# Editing an antibody against a Nocardia NTF2 family protein

Let's begin with a histidine. It sits on a strand of our target, a nuclear transport factor 2 family protein from Nocardia, and offers both a flat ring to pack against and nitrogens for hydrogen bonding. Our binder is an antibody Fv.

Target: MGAENYKQLMQTVFAELAQGRPARLFEIMADDCRWTVIGTTPWSGHHAGRQAIDDFVEMVDRRFTGRITSTADRFIAEGEYVVVQFHGHATTTEGRPYNNTYCWVCRLIDGKLRQITEYADTQLAMTTLFSS

Starting design: VH: DVQLQESGPSLVKPSQTLSLTCSVTGDSVTGDIWSWIRKFPGNRLEYMGYVDWEGGTYYNPSLKSRISITRDTSKNQYYLDLNSVTTEDTATYYCANWNLNYWGQGTLVTVSA VL: DIVLTQSPATLSVTPGNSVSLSCRASQSILEFLHWYQQKSHESPRLLIKYADKLNSGIPSRFSGSGSGTDFTLSINSVETEDFGMYFCQQSFQRNPTFGGGTKLEIK

This is the structural model for those sequences.
């Protein structure tokens, strides 16, 4: 599968994410997918494999009420990689907006998503999600 | 399945450098973040630091002037060097992955004259 | 650093009875608390992630609860293989810290 086909696949995934529908993202994940979140926040680190990713996603979902949407701003593809810049909309269970800006570096192999490296505003995360 | 195994000397003299190797199988050393943890007599656990997939490091501030964690991607190994040891560094040393769900069996290192 | 205080230091139980182990954090760590078992001459084994998530391959008699500063590991109907040390560990800060442990021993 070439880079243009991977770009189109990720465009389909983000069309659903923009509507708050993450199912397509999880369908294309390989069983050994690794989701790395940069920084030193409590969510930061290496979430490897289906169970770890499911646990991470549930942990994220607990923080928010209503839909979490992600709107792509730009797709860049080369080789096995698709880079997606996007912005998110979410509301915490305390009613605070959490509208971060993201960059995912995604690696696709054999039509499956194998790696996500997630870059984001970690200061916003710390002040909005993890302040006590 | 990921497997980790520590190797190195069991006895080190005070003021020397304690050097340990962790051999990783079932994953690449560039495929995760790899940690060192130690357990003192009396069951106290201390996180020592890690090396990430790009070779960047983090060290526990209490050890920062004495600790070095490195890796060799061709051997699929990573290493702990702890300088200027004292008898207070006597512990069982473990290698582990980032999530601390894969651990080596541990190696007891005694620091004594 | 965040201090984790485990109590009791030692807990004696007859197999078949249920127990609860306590871990208290010096500040809120939200749900970022994990539980480990370590038997004599073995490496630590992850039991519970993120306060209440059972790790793969761990028997369902283990469960966790709590958030913020107060956390509990529960073992329903203790089996003979459950005796050993139990540690909590926080991942809220970049420098993880461990509790001092609870020894679970046969009564």
């Amino acid at each position: 599968m070439g880079a243009e086909n991977y770009k189109q696949l990720m465009q389909t995934v983000f069309a659903e994410l923009a509507q708050g529908r993450p199912a397509r993202l999880f369908e294309i994940m390989a069983d050994d997918c690794r989701w790395t979140v940069i920084g030193t926040t409590p969510w930061s680190g290496h979430h490897a494999g289906r169970q770890a990713i499911d646990d991470f996603v549930e942990m994220v979902d607990r923080r928010f009420t209503g839909r979490i949407t992600s709107t792509a701003d730009r797709f860049i593809a080369e080789g096995e990689y698709v880079v997606v810049q996007f912005h998110g909309h979410a509301t915490t269970t305390e009613g605070r907006p959490y509208n971060n800006t993201y960059c995912w570096v995604c690696r696709l192999i054999d039509g499956k998503l194998r790696q996500i490296t997630e870059y984001a505003d970690t200061q916003l995360a710390m002040t909005t999600l993890f302040s006590s | 399945d990921v497997q980790l195994q520590e190797s190195g000397p069991s006895l080190v003299k005070p003021s020397q450098t304690l050097s340990l190797t962790c051999s990783v199988t079932g994953d690449s050393v560039t495929g995760d973040i790899w940690s060192w943890i130690r357990k003192f007599p009396g069951n106290r656990l201390e996180y020592m630091g890690y090396v990430d997939w790009e070779g960047g490091t983090y060290y526990n501030p209490s050890l920062k002037s004495r600790i070095s964690i490195t890796r060799d991607t061709s051997k699929n190994q990573y290493y702990l060097d702890l300088n200027s040891v004292t008898t207070e560094d006597t512990a069982t040393y473990y290698c582990a992955n980032w999530n601390l769900n894969y651990w080596g069996q541990g190696t007891l290192v005694t620091v004594s004259a | 650093d965040i201090v984790l205080t485990q109590s009791p230091a030692t807990l004696s139980v007859t197999p078949g009875n249920s127990v609860s182990l306590s871990c208290r954090a010096s500040q809120s760590i939200l749900e970022f608390l994990h539980w480990y078992q370590q038997k004599s001459h073995e490496s630590p084994r992850l039991l519970i992630k993120y306060a209440d998530k059972l790790n793969s391959g761990i028997p369902s008699r283990f469960s966790g609860s709590g958030s913020g500063t107060d956390f509990t590991l529960s073992i329903n109907s203790v089996e003979t293989e459950d005796f050993g040390m139990y540690f909590c560990q926080q991942s809220f800060q970049r420098n993880p810290t461990f509790g001092g442990g609870t020894k679970l021993e046969i009564k």

H: and L: mark the antibody's heavy and light chains, each numbered sequentially. Unprefixed residues, like our histidine, H46, belong to the target. Every structure and binding effect here is a computed estimate, awaiting experimental confirmation.

Initially, the heavy chain meets the strands bearing R34, T36 and H46. The light chain covers the loop around P42 and a helix carrying D55, E58, M59, R62 and R63. Each round edits the best design so far, the incumbent.

## 1. L:F92I

We start in CDR-L3, where L:F92 rests against P42. As far as predicted binding goes, L:F92I is beneficial, and we have a new incumbent.

Isoleucine only grazes P42 and F130, so its own contacts don't explain this. The pose shifts: H:W98 gains a hydrogen bond to the S44 backbone and, with H:Y50, reaches T40, while H:D27 and H:G31 release R34. That rearrangement may be what helps.

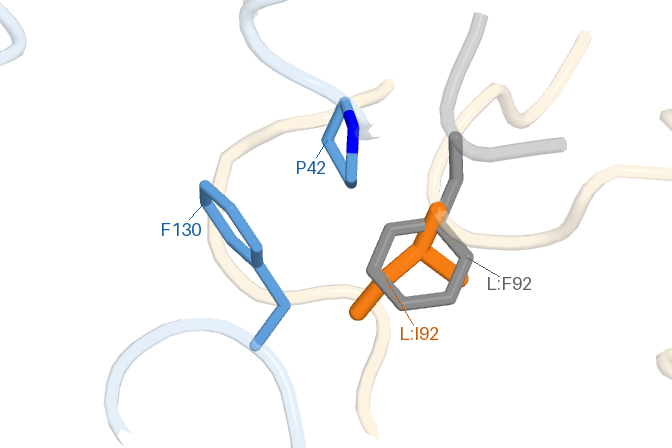
L:F92I beside P42 and F130, with the old side chain gray, the new one orange and target residues blue. The close-ups each come from a single predicted structure, whose polar contacts are dashed; the text goes by what most predictions agree on, which may be fewer bonds.

## 2. H:I33A

In CDR-H1, H:I33 just brushes G39 and T40. Predicted affinity for the H:I33A variant goes up, so we keep it.

The pose moves again. Alanine settles against H46, H:Y50 hydrogen-bonds to that histidine, H:D32 moves from H46 to A48, and the H:T30 backbone bonds to R34. A smaller side chain probably lets the heavy chain fit around the histidine.

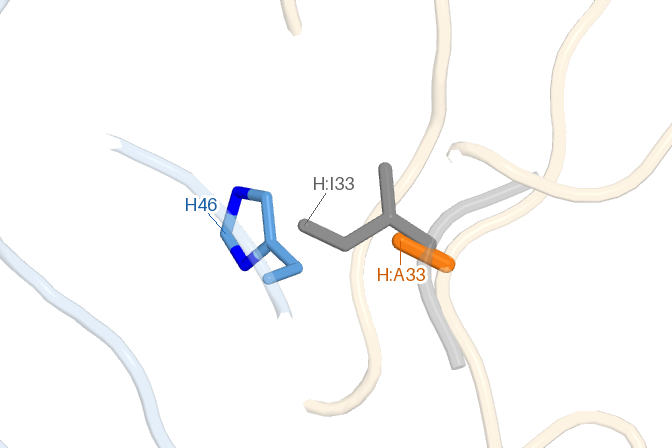
H:I33A near H46, with the old binder laid onto the new pose.

## 3. H:G31Y

Nearby, H:G31 lightly touches R34 and A48. Following H:G31Y, the modelled complex is much less stable.

Tyrosine merely skims T36 and H46. The shifted pose gives H:D27 a salt bridge to R34, but undoes the previous round's H:T30, H:D32 and H:A33 contacts. Perhaps this loop needs glycine's smallness or backbone freedom.

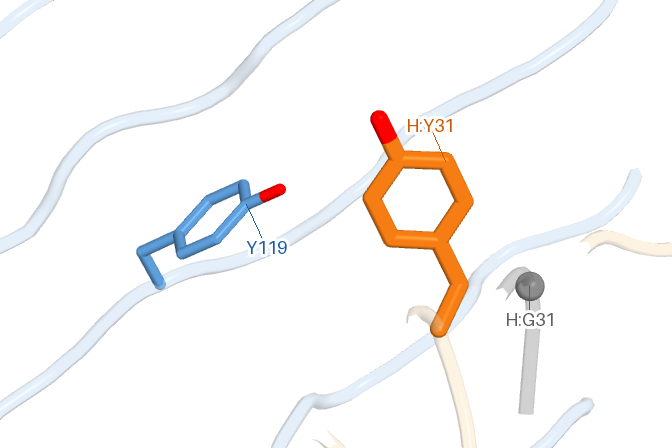
H:G31Y with target Y119, the old binder laid onto the new pose.

## 4. H:D32V and L:I92F

Now two edits together: H:D32 leans on A48, and L:I92 on P42. For predicted binding, the pair is strongly detrimental.

Valine packs against R34 and A48, and phenylalanine keeps P42. However, H:T30 loses its bond to R34, and H:Y50 leaves H46. Those heavy-chain losses cast suspicion on valine, though this round cannot separate the edits.

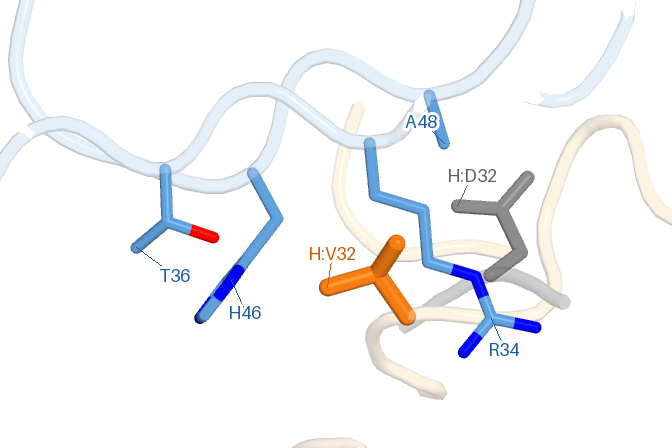
H:D32V among R34, T36, H46 and A48.

## 5. H:W98R

In CDR-H3, H:W98 lies across G45 and H46. Predicted affinity for the H:W98R variant goes down sharply.

The variant has no reliable pose, so we cannot describe its contacts. Glycine leaves a strand's backbone exposed, and a flexible, charged arginine presumably covers it less well than tryptophan's flat rings.

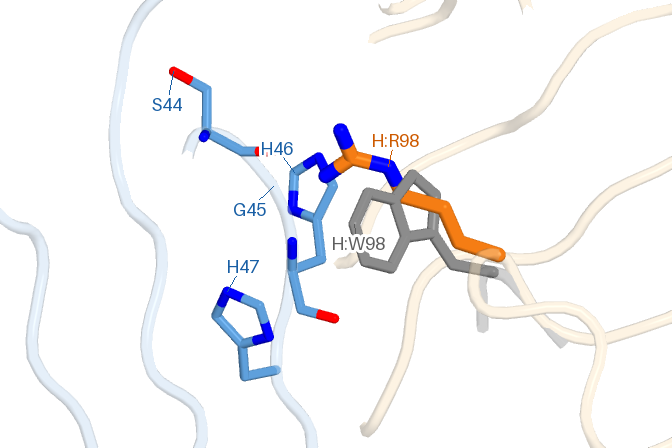
H:W98R beside S44 through H47, with the variant laid onto the earlier pose.

## 6. H:E54G

Over in CDR-H2, H:E54 hydrogen-bonds to Q115. Following H:E54G, the computed complex is far less stable.

Glycine makes no lasting contact. The pose shifts, and despite new contacts elsewhere, H:T30, H:D32 and H:A33 lose their partners. The glutamate may help position the heavy chain, or glycine may loosen the loop.

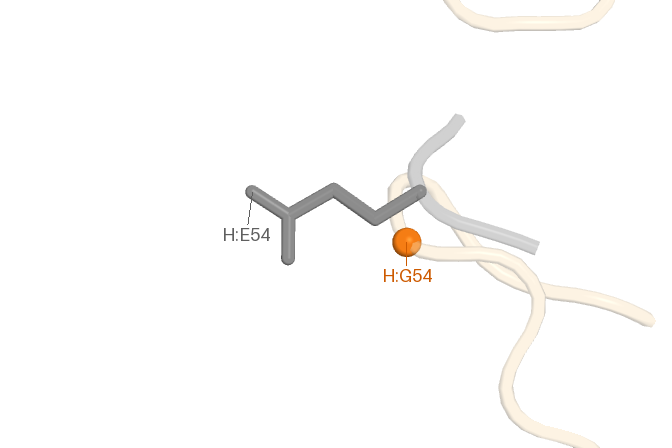
H:E54G, with the old binder laid onto the new pose and no target residue close enough to draw.

## 7. H:W98I

Back to the tryptophan covering G45 and H46. As far as predicted binding goes, H:W98I is highly detrimental.

Again the pose is uncertain. Isoleucine is hydrophobic but compact and branched, which suggests that this surface needs breadth as well as hydrophobicity.

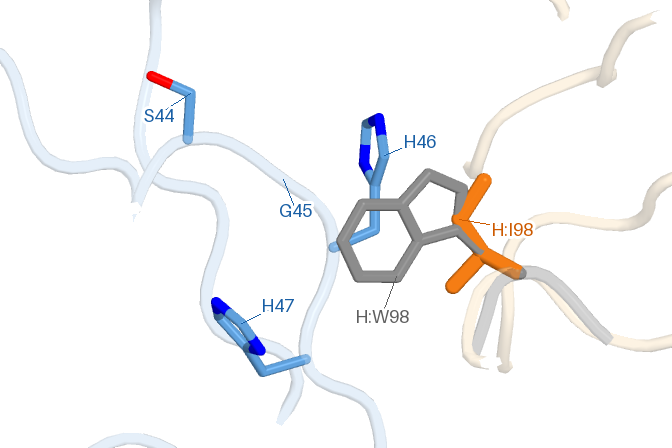
H:W98I beside S44 through H47, with the variant laid onto the earlier pose.

## 8. L:S91V

In CDR-L3, L:S91 makes only glancing contact with P42. Predicted affinity for the L:S91V variant stays about the same, and the incumbent stands.

Valine's contact is just as faint, so there seems little for its extra carbons to cover.

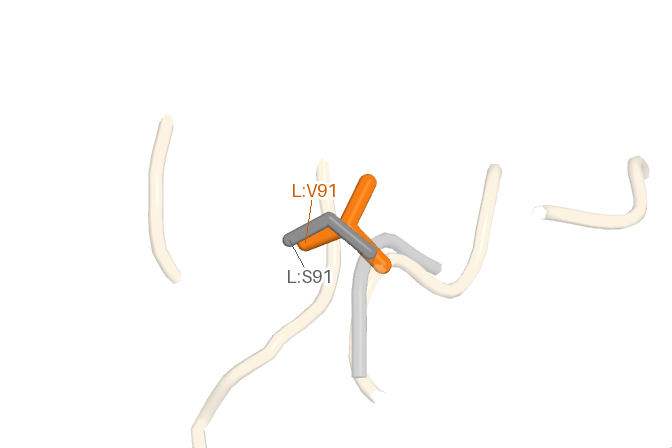
L:S91V, with no target residue close enough to draw.

## 9. L:R94I

Further along that loop, L:R94 grazes T40. Following L:R94I, the modelled complex is about equally stable, and we keep arginine.

Isoleucine does pack against T40, yet brings no clear gain. Apparently neither charge nor closer packing matters much here.

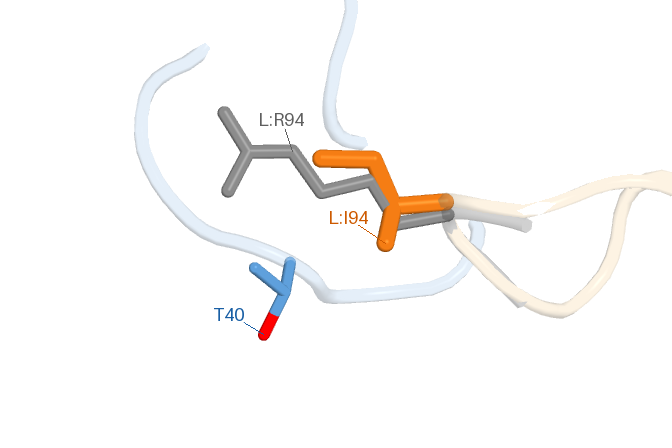
L:R94I next to T40.

## 10. H:T30D and H:W98L

H:T30 bonds to R34 through its backbone, while H:W98 covers G45 and H46. Together, H:T30D and H:W98L are predicted to be very detrimental to binding.

No dependable pose emerges. Losing tryptophan could be enough, given the earlier rounds, so we cannot judge the aspartate.

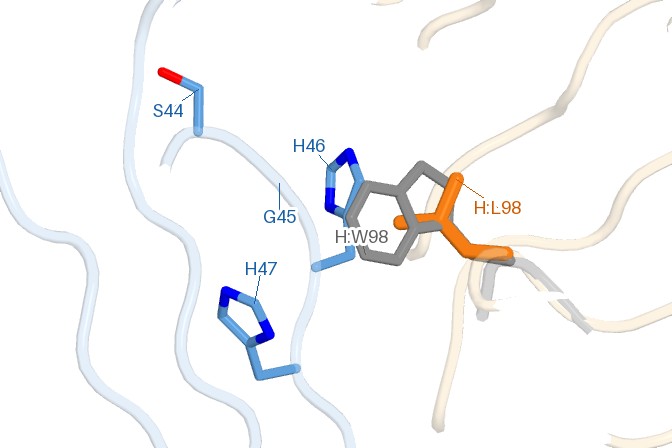
H:W98L beside S44 through H47, with the variant laid onto the earlier pose.

## 11. H:N101R and L:I92F

H:N101, in CDR-H3, has no persistent target contact, and L:I92 rests on P42. Predicted affinity for the variant with H:N101R and L:I92F goes up, making it the incumbent.

Arginine reaches Q51, and the restored phenylalanine spans P42 and F130, a natural setting for an aromatic ring. Either edit could be responsible. Notice that removing this phenylalanine helped in round 1, so its value may depend on the surrounding pose.

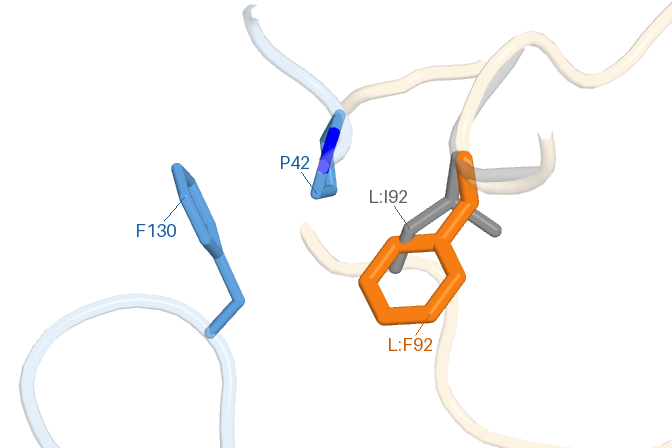
L:I92F beside P42 and F130.

## 12. L:E31I

In CDR-L1, L:E31 forms a salt bridge with R63. Following L:E31I, the predicted complex is much less stable.

Isoleucine packs on M59 but cannot pair with arginine. Across the interface, H:W53 loses W35 and T36, and H:E54 loses Q115. The salt bridge plausibly steadies the whole arrangement.

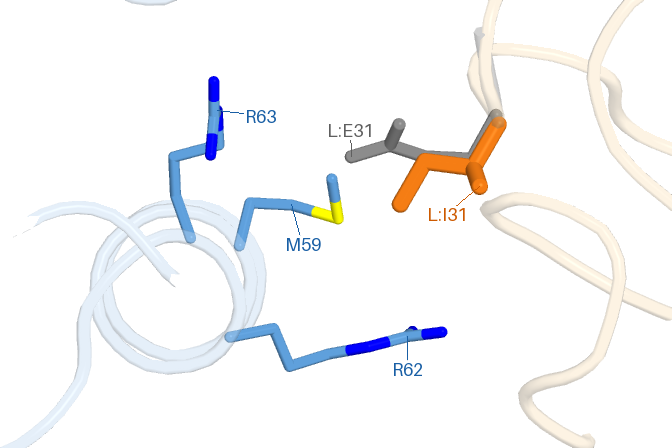
L:E31I near M59, R62 and R63.

## 13. H:R101A

Our recently added H:R101 lies against Q51. As far as predicted binding goes, H:R101A is essentially neutral, and the incumbent stays.

Alanine has no sustained contact, so touching Q51 looks dispensable. The gain in round 11 may instead reflect the restored phenylalanine, or the removal of asparagine.

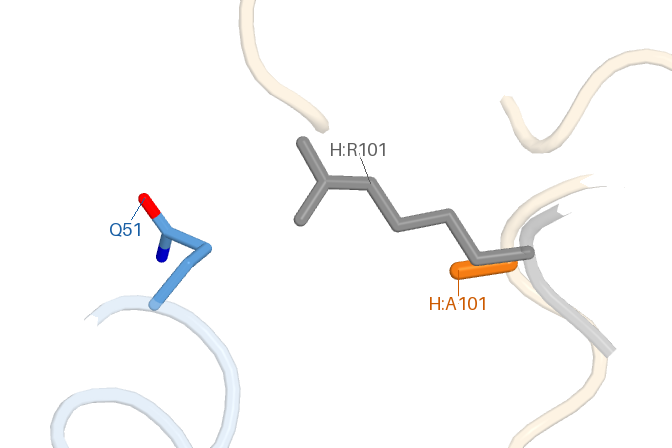
H:R101A near Q51.

## 14. H:W98L

Here leucine replaces the tryptophan on G45 and H46, with no accompanying edit. Predicted affinity for the H:W98L variant goes down steeply.

Leucine keeps H46 but misses G45, and H:W53 and H:E54 lose contacts as in round 12. Like arginine and isoleucine, it seems unable to replace a broad aromatic face.

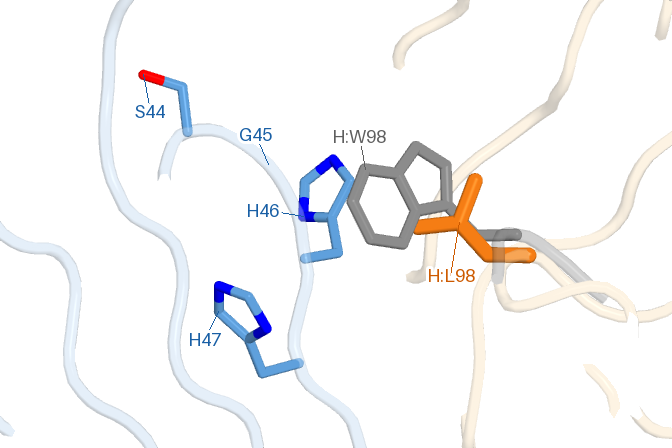
H:W98L beside S44 through H47.

## 15. H:D32Y

We return to H:D32, which sits against A48. Following H:D32Y, the modelled complex is far less stable.

Tyrosine still touches A48, and H:W98 adds S44 and H47, but H:W53 loses W35 and H:E54 loses Q115. Together with the valine result, this hints that aspartate's compact, charged side chain matters beyond its packing.

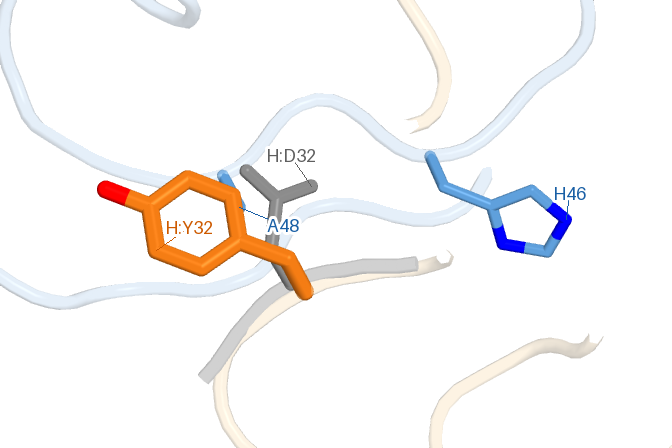
H:D32Y near H46 and A48.

## What this target wants

The overall best comes from round 11. It carries H:I33A and H:N101R, with L:F92 restored. Its modelled interface is confident, and its predicted binding is far better than the starting design's.

Final design: VH: DVQLQESGPSLVKPSQTLSLTCSVTGDSVTGDAWSWIRKFPGNRLEYMGYVDWEGGTYYNPSLKSRISITRDTSKNQYYLDLNSVTTEDTATYYCANWNLRYWGQGTLVTVSA VL: DIVLTQSPATLSVTPGNSVSLSCRASQSILEFLHWYQQKSHESPRLLIKYADKLNSGIPSRFSGSGSGTDFTLSINSVETEDFGMYFCQQSFQRNPTFGGGTKLEIK

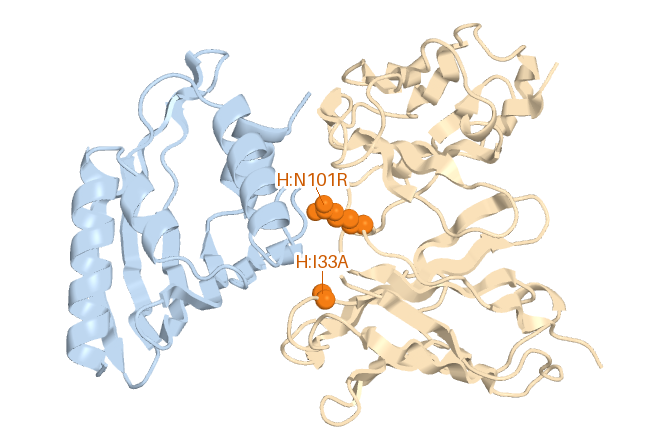
The final complex, with the target pale blue, the binder pale orange and side chains differing from the start as orange spheres.

Around our histidine, the predictions favor a broad tryptophan at H:98 over G45 and H46, and a small alanine at H:33. H:Y50, H:D52 and H:W53 also surround H46, though they go untested. Keep glycine at H:31, aspartate at H:32 and glutamate at H:54, facing Q115.

On the helix, the predictions favor an acid at L:31 opposite R63. The untested L:K49, L:D52 and L:K53 also meet opposite charges. Phenylalanine at L:92 fits P42 and F130 in the final pose, while L:91, L:94 and H:101 appear more tolerant.

Avoid bulky rings at H:31 and H:32, replacing H:W98 with an aliphatic or charged residue, and trading away either glutamate's polar contact.